The starting design was a 91-residue minibinder that lay with its first two helices against a largely helical face of the target, a bacterial DUF465 domain-containing protein. Every structure and binding effect described here was computed, not measured.

Target sequence: MADDDLVQKLLEEDEGFRNLFSEHRQLDEKVAVLENSEDLSVAEELEIKQLKKLKLALKDKMQQKLKEFKKK

Starting binder sequence: NLSKKEINKRFMELISIIIEYLIEAEEGENPELTRAFANIYIKDLYELIKEDPSLLERLKEKRDRLRDVDPKKAEAISEAIEEIEEMLKKD

On binder helix 2, Leu33, Ala36, Phe37 and Ile40 covered a patch built around target Val7, Phe21, His24 and Met62. On helix 1, Glu13 and Ile17 rested against target Ala32. Salt bridges lined the edges, joining binder Arg10, Glu24, Glu32 and Asp44 to target Glu29, Lys59, Lys70 and Arg25, respectively. Each variant was compared with its parent, the best design up to that point.

R10E+E13N+I40A left predicted affinity about the same and was not retained. Binder position 10 lost both its salt bridge to target Glu29 and its proximity to the like-charged Arg25. Asn13 gained a hydrogen bond to target Asn36, while Ala40 still touched target Phe21 but no longer Arg25. These gains and losses may have cancelled.

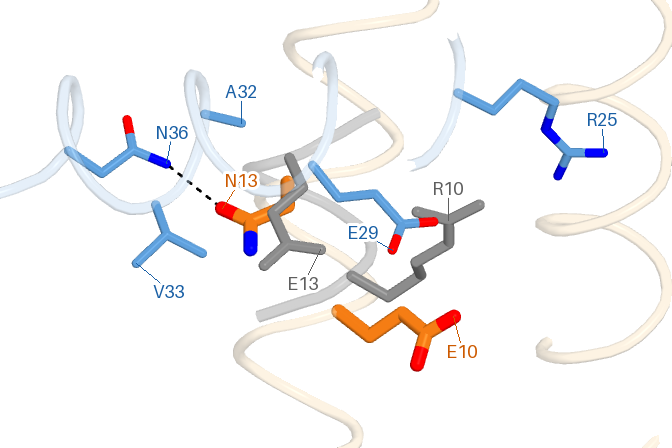
E13N and R10E near target Arg25, Glu29 and Asn36, with old side chains in gray, new ones in orange and target residues in blue. Dashes in these pictures mark polar contacts in a single prediction; only those that persist from model to model count as bonds in the text.

I17T+E20S+I40E+D44P was predicted to impair binding. Binder Glu40 formed a salt bridge with target Arg25, but Pro44 gave up the one made by Asp44, and Thr17 only grazed target Ala32. Proline also lacks a backbone hydrogen-bond donor and may have destabilized helix 2.

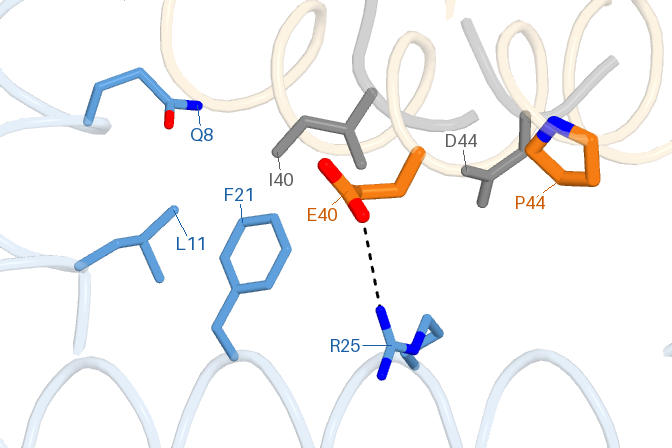
I40E and D44P with target Phe21 and Arg25.

Predicted affinity fell with R10L+E32D+R35N+F37M. Binder Asp32 and Met37 kept their predecessors' partners, Asn35 remained peripheral, and Leu10 lost the bridge to target Glu29, a loss tolerated earlier. Flexible methionine may have filled the space among target Phe21, His24 and Met62 less well than an aromatic ring.

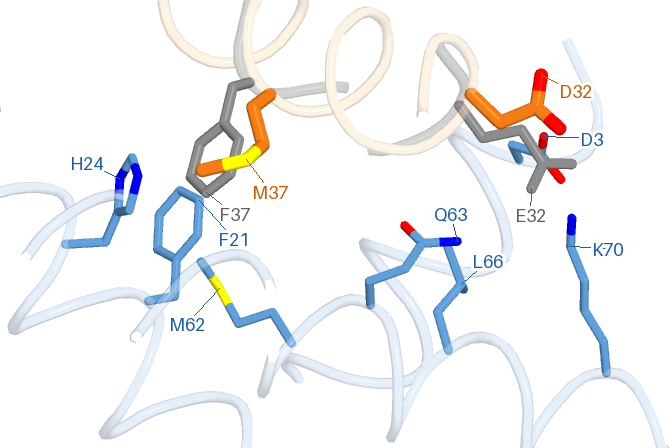
E32D and F37M with target Asp3, Phe21, His24, Met62 and Lys70.

R10D+N30Q+E32A lowered predicted affinity. Binder Gln30 added a hydrogen bond to target Asp60, but the salt bridges to target Glu29 and Lys70 both disappeared. Their combined loss, or the reduced bulk of Ala32, may have outweighed the new bond.

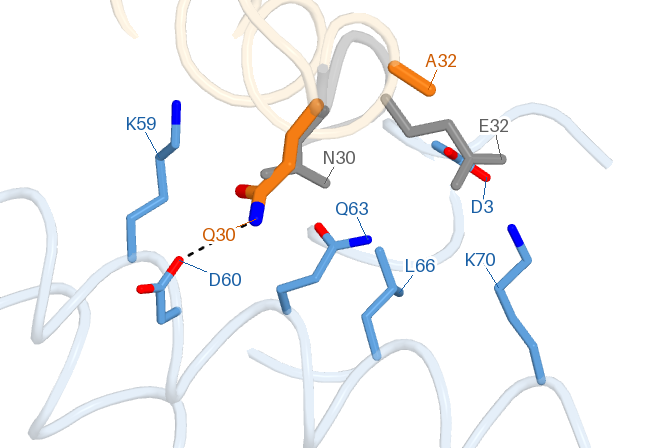
E32A and N30Q with target Asp3, Asp60, Gln63 and Lys70.

With A36H+D44W, predicted affinity fell. Binder His36 hydrogen-bonded to target Asp4 and reached Phe21, while Trp44 lay against target Arg25 in place of a salt bridge. The added bulk apparently did not compensate for the lost charge pair, although either mutation could have been responsible.

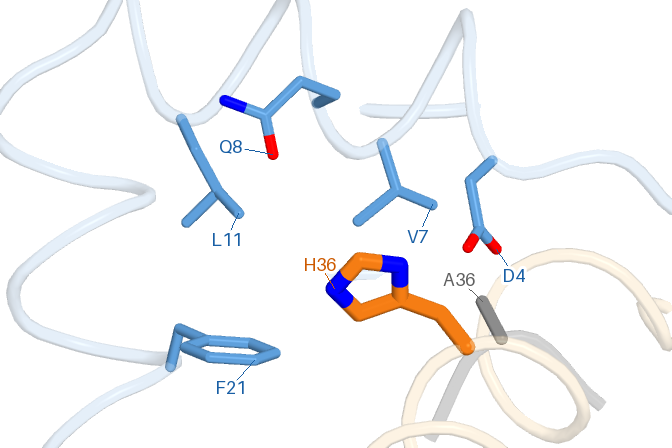
A36H with target Asp4, Val7 and Phe21.

M12N+E13N+Y21H was predicted to improve binding and became the parent. Both new asparagines hydrogen-bonded to target Asn36, Asn12 through a backbone interaction, and Asn13 stayed against target Ala32. Binder His21 lost the tyrosine's hydrogen bond to target Asp28. Engaging Asn36 plausibly helped, though E13N had also appeared in a neutral variant.

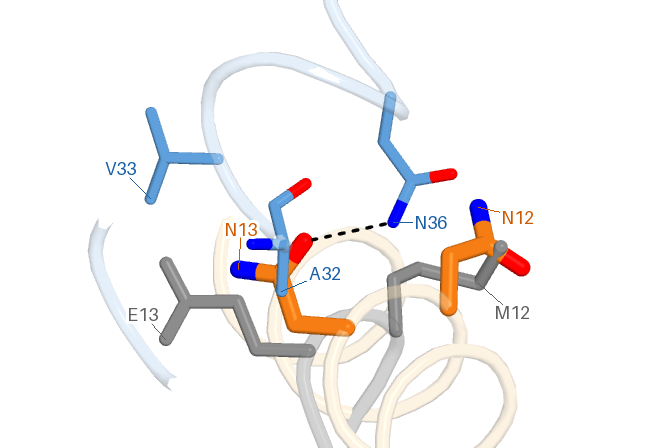
E13N and M12N with target Ala32, Val33 and Asn36.

R35M raised predicted affinity and was carried forward. Neither arginine nor methionine made a persistent contact with the target, so the contacts did not explain the gain.

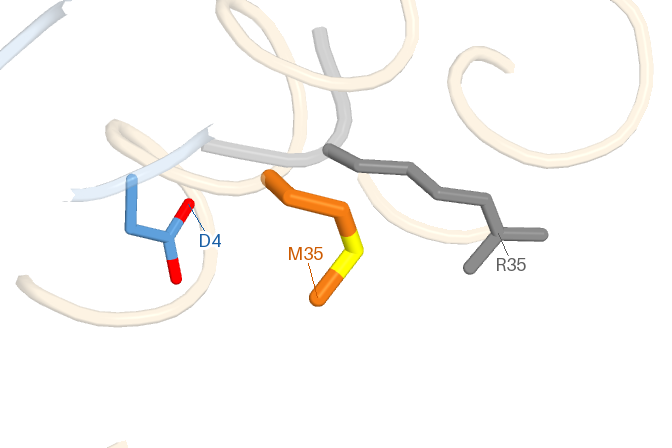
R35M with target Asp4.

N12H+N13V+E20Y+I40L was predicted to impair binding. Both hydrogen bonds to target Asn36 were lost, and binder Tyr20 could not replace the salt bridge that Glu20 made with target Lys55 in the parent. Leu40 kept the same neighbors as isoleucine, making the polar losses on helix 1 the likelier cause.

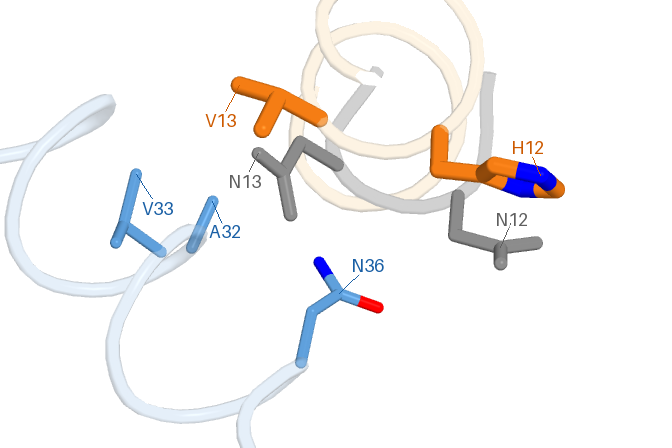
N13V and N12H with target Ala32, Val33 and Asn36.

For L33Y+Y41L, predicted affinity fell. Binder Tyr33 hydrogen-bonded to target His24 and Gln63 but lost the leucine's contacts with target Val7 and Leu66. Leu41 gave up the hydrogen bond to target Asp28, and contacts along helix 1 loosened. The larger, more polar ring at position 33 may have shifted how the binder sat.

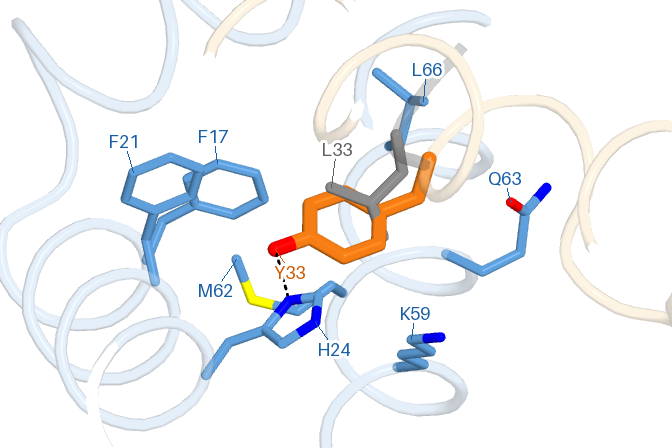
L33Y with target Phe21, His24, Met62, Gln63 and Leu66.

E32Q had essentially no effect on predicted affinity, and the parent was kept. The neutral amide still lay against target Asp3 but made no salt bridge with target Lys70. Relief of repulsion from the aspartate may have balanced the lost attraction to the lysine.

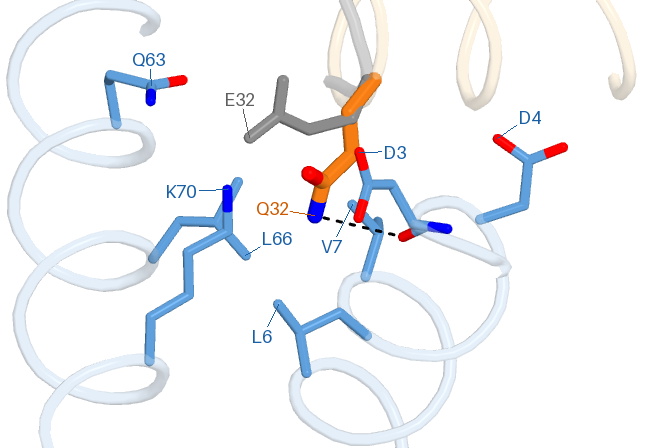
E32Q with target Asp3 and Lys70.

Predicted affinity fell sharply with R10K+F37V+I40E. Binder Phe37 had nestled among target Phe21, His24, Arg25 and Met62, whereas Val37 scarcely reached that surface. Lys10 did not keep the bridge to target Glu29, and Glu40 hydrogen-bonded to target Gln8 but approached the like-charged Asp4. Removing the central ring was probably the main cost, although it was not tested alone.

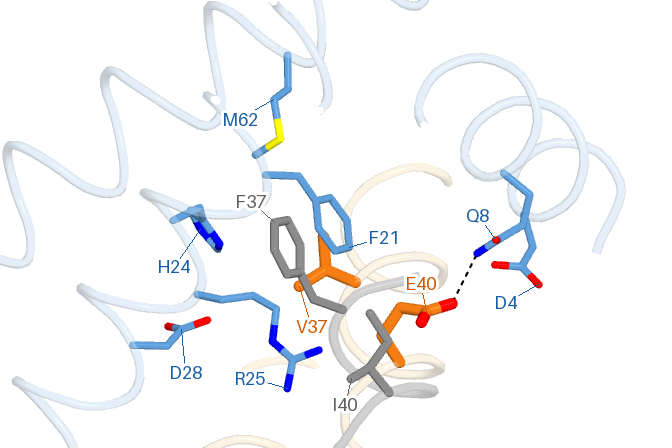
F37V and I40E with target Asp4, Gln8, Phe21, His24 and Met62.

E20L+T34I was predicted to impair binding severely. Binder Leu20 lost the salt bridge to target Lys55, and Ile34 merely rested against target Lys59, to which threonine had hydrogen-bonded. Each lysine thus lost a polar partner, which is likely to be costly where binding partly shields a charge from water.

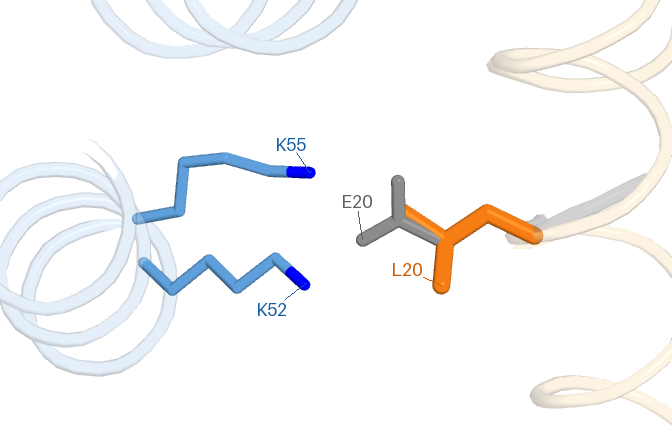
E20L with target Lys52 and Lys55.

With T34N+I40E, predicted affinity rose, giving a new parent. Binder Asn34 preserved the hydrogen bond to target Lys59, while Glu40 stayed against target Phe21 and formed a salt bridge with Arg25. Binder Ala36 also gained contact with Phe21. I40E had appeared in two variants with lower predicted affinity, so any benefit from it was either masked there or dependent on context.

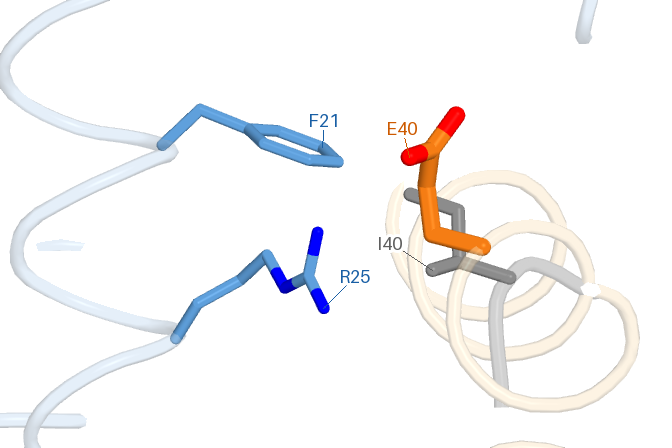
I40E with target Phe21 and Arg25.

K5E+A25V+Y41S+D52E was predicted to improve binding, and all four mutations were retained. Binder Ser41 lost the tyrosine's packing and its hydrogen bond to target Asp28, Val25 only brushed target Ala2, and Glu5 and Glu52 made no lasting contact. Elsewhere, binder Met35 settled against target Met1, Ala2 and Asp4, and Glu32 no longer sat near target Asp3, although Glu40 lost its salt bridge. A better fit to the target's N-terminal loop may have accounted for the gain.

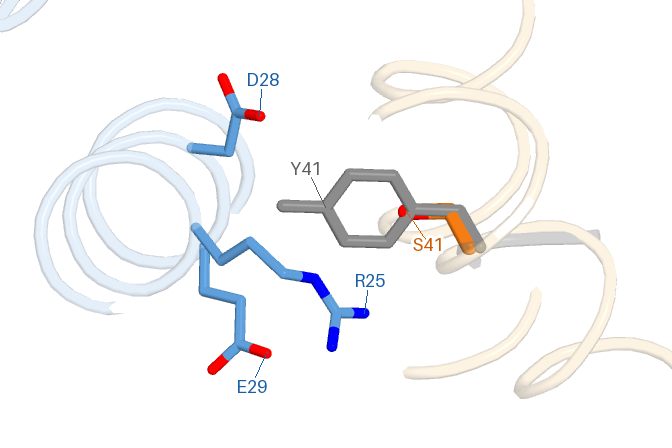
Y41S with target Arg25, Asp28 and Glu29.

Predicted affinity held steady with E40S, which was not adopted. Binder Ser40 lost contact with target Phe21 but hydrogen-bonded to target Arg25, suggesting that a small polar side chain could serve about as well here.

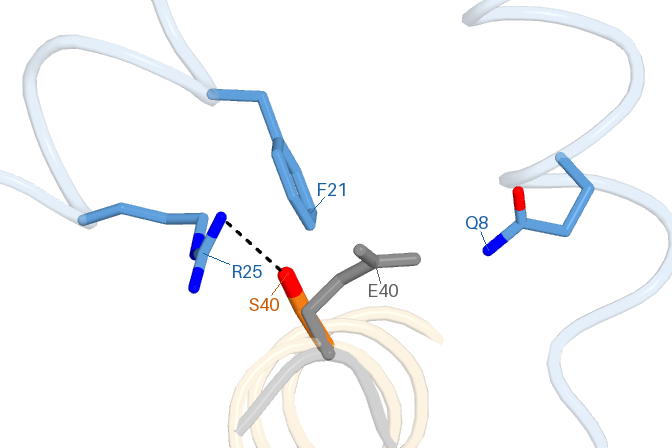
E40S with target Gln8, Phe21 and Arg25.

N30D+L33Y+N34E caused a large fall in predicted affinity. Binder Asp30 and Glu34 both formed salt bridges with target Lys59, while Glu24 lost its own. Tyr33 again hydrogen-bonded to target His24 and gave up nonpolar contacts, here with target Val7 and Phe17. Crowding acids around one lysine and disturbing the leucine's packing may both have contributed.

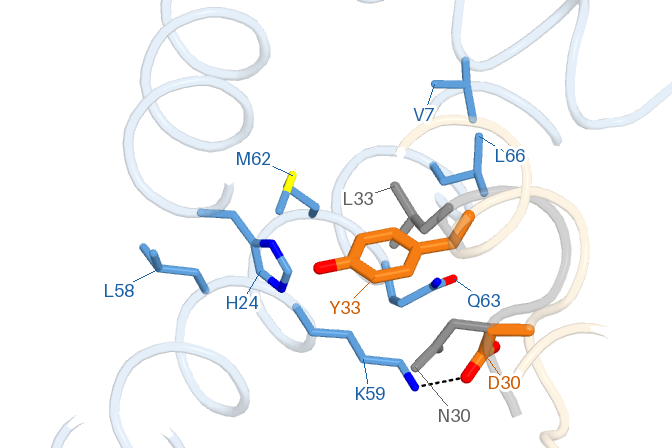
L33Y and N30D with target Val7, His24, Lys59 and Met62.

N12L left predicted affinity essentially unchanged, and the parent stood. Binder Leu12 made a backbone hydrogen bond to target Asn36, which Asn12 only skimmed in this parent. Such a bond needs no polar side chain on the binder, consistent with the tolerance seen here.

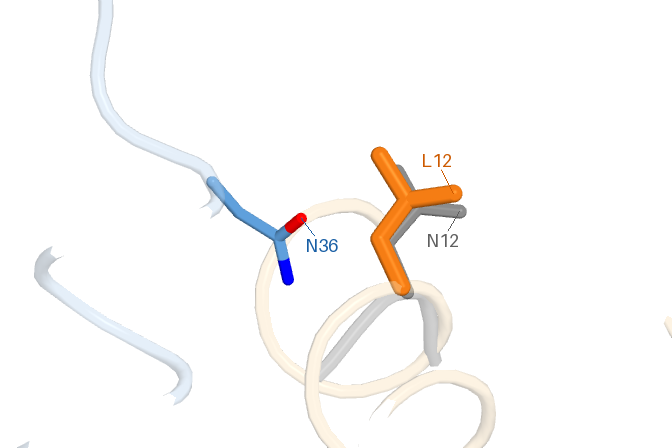
N12L with target Asn36.

E24Q+P31V+N39K made little difference to predicted binding and was not retained. Binder Gln24 exchanged a salt bridge with target Lys59 for a hydrogen bond, and Lys39 made the opposite exchange at target Asp4. Val31 stayed clear of the target, and Met35 lost its contacts with the target's N-terminal loop. The new charge pair may have offset these losses.

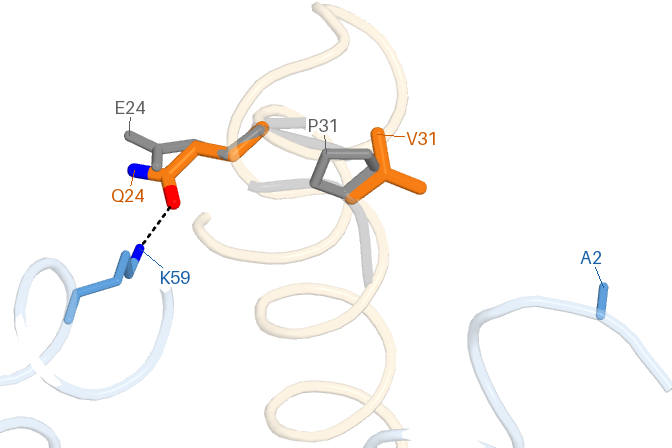
E24Q and P31V with target Ala2 and Lys59.

The best design overall carried K5E+M12N+E13N+Y21H+A25V+T34N+R35M+I40E+Y41S+D52E. Its predicted affinity was far above that of the starting design, and its interface was modelled with confidence.

Final binder sequence: NLSKEEINKRFNNLISIIIEHLIEVEEGENPELNMAFANESIKDLYELIKEEPSLLERLKEKRDRLRDVDPKKAEAISEAIEEIEEMLKKD

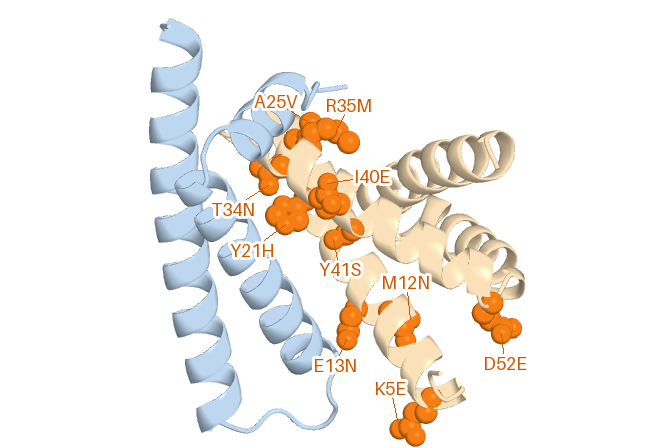
The final complex, with the target in pale blue, the binder in pale orange and side chains that differ from the start as orange spheres.

Taken together, the predictions favored a nonpolar core on binder helix 2: an aromatic Phe37 against target Phe21, His24, Arg25 and Met62, an aliphatic Leu33 against target Val7, Phe17 and Met62, and a small Ala36 beside them. Around this core they favored polar partners, with binder Asn13 at target Asn36, Glu20 at target Lys55, Asp44 at target Arg25, and a neutral hydrogen-bonding residue at position 34 for target Lys59. Methionine in place of arginine at binder position 35 was the only improvement isolated by a single mutation, while positions 12, 32 and 40 each tolerated a substitution. The changes to avoid, all inferred from combined mutations, were replacing the ring at binder position 37, placing tyrosine at 33, removing the acid at 44, facing the target's lysines with nonpolar side chains in place of polar partners, and clustering extra acids around target Lys59.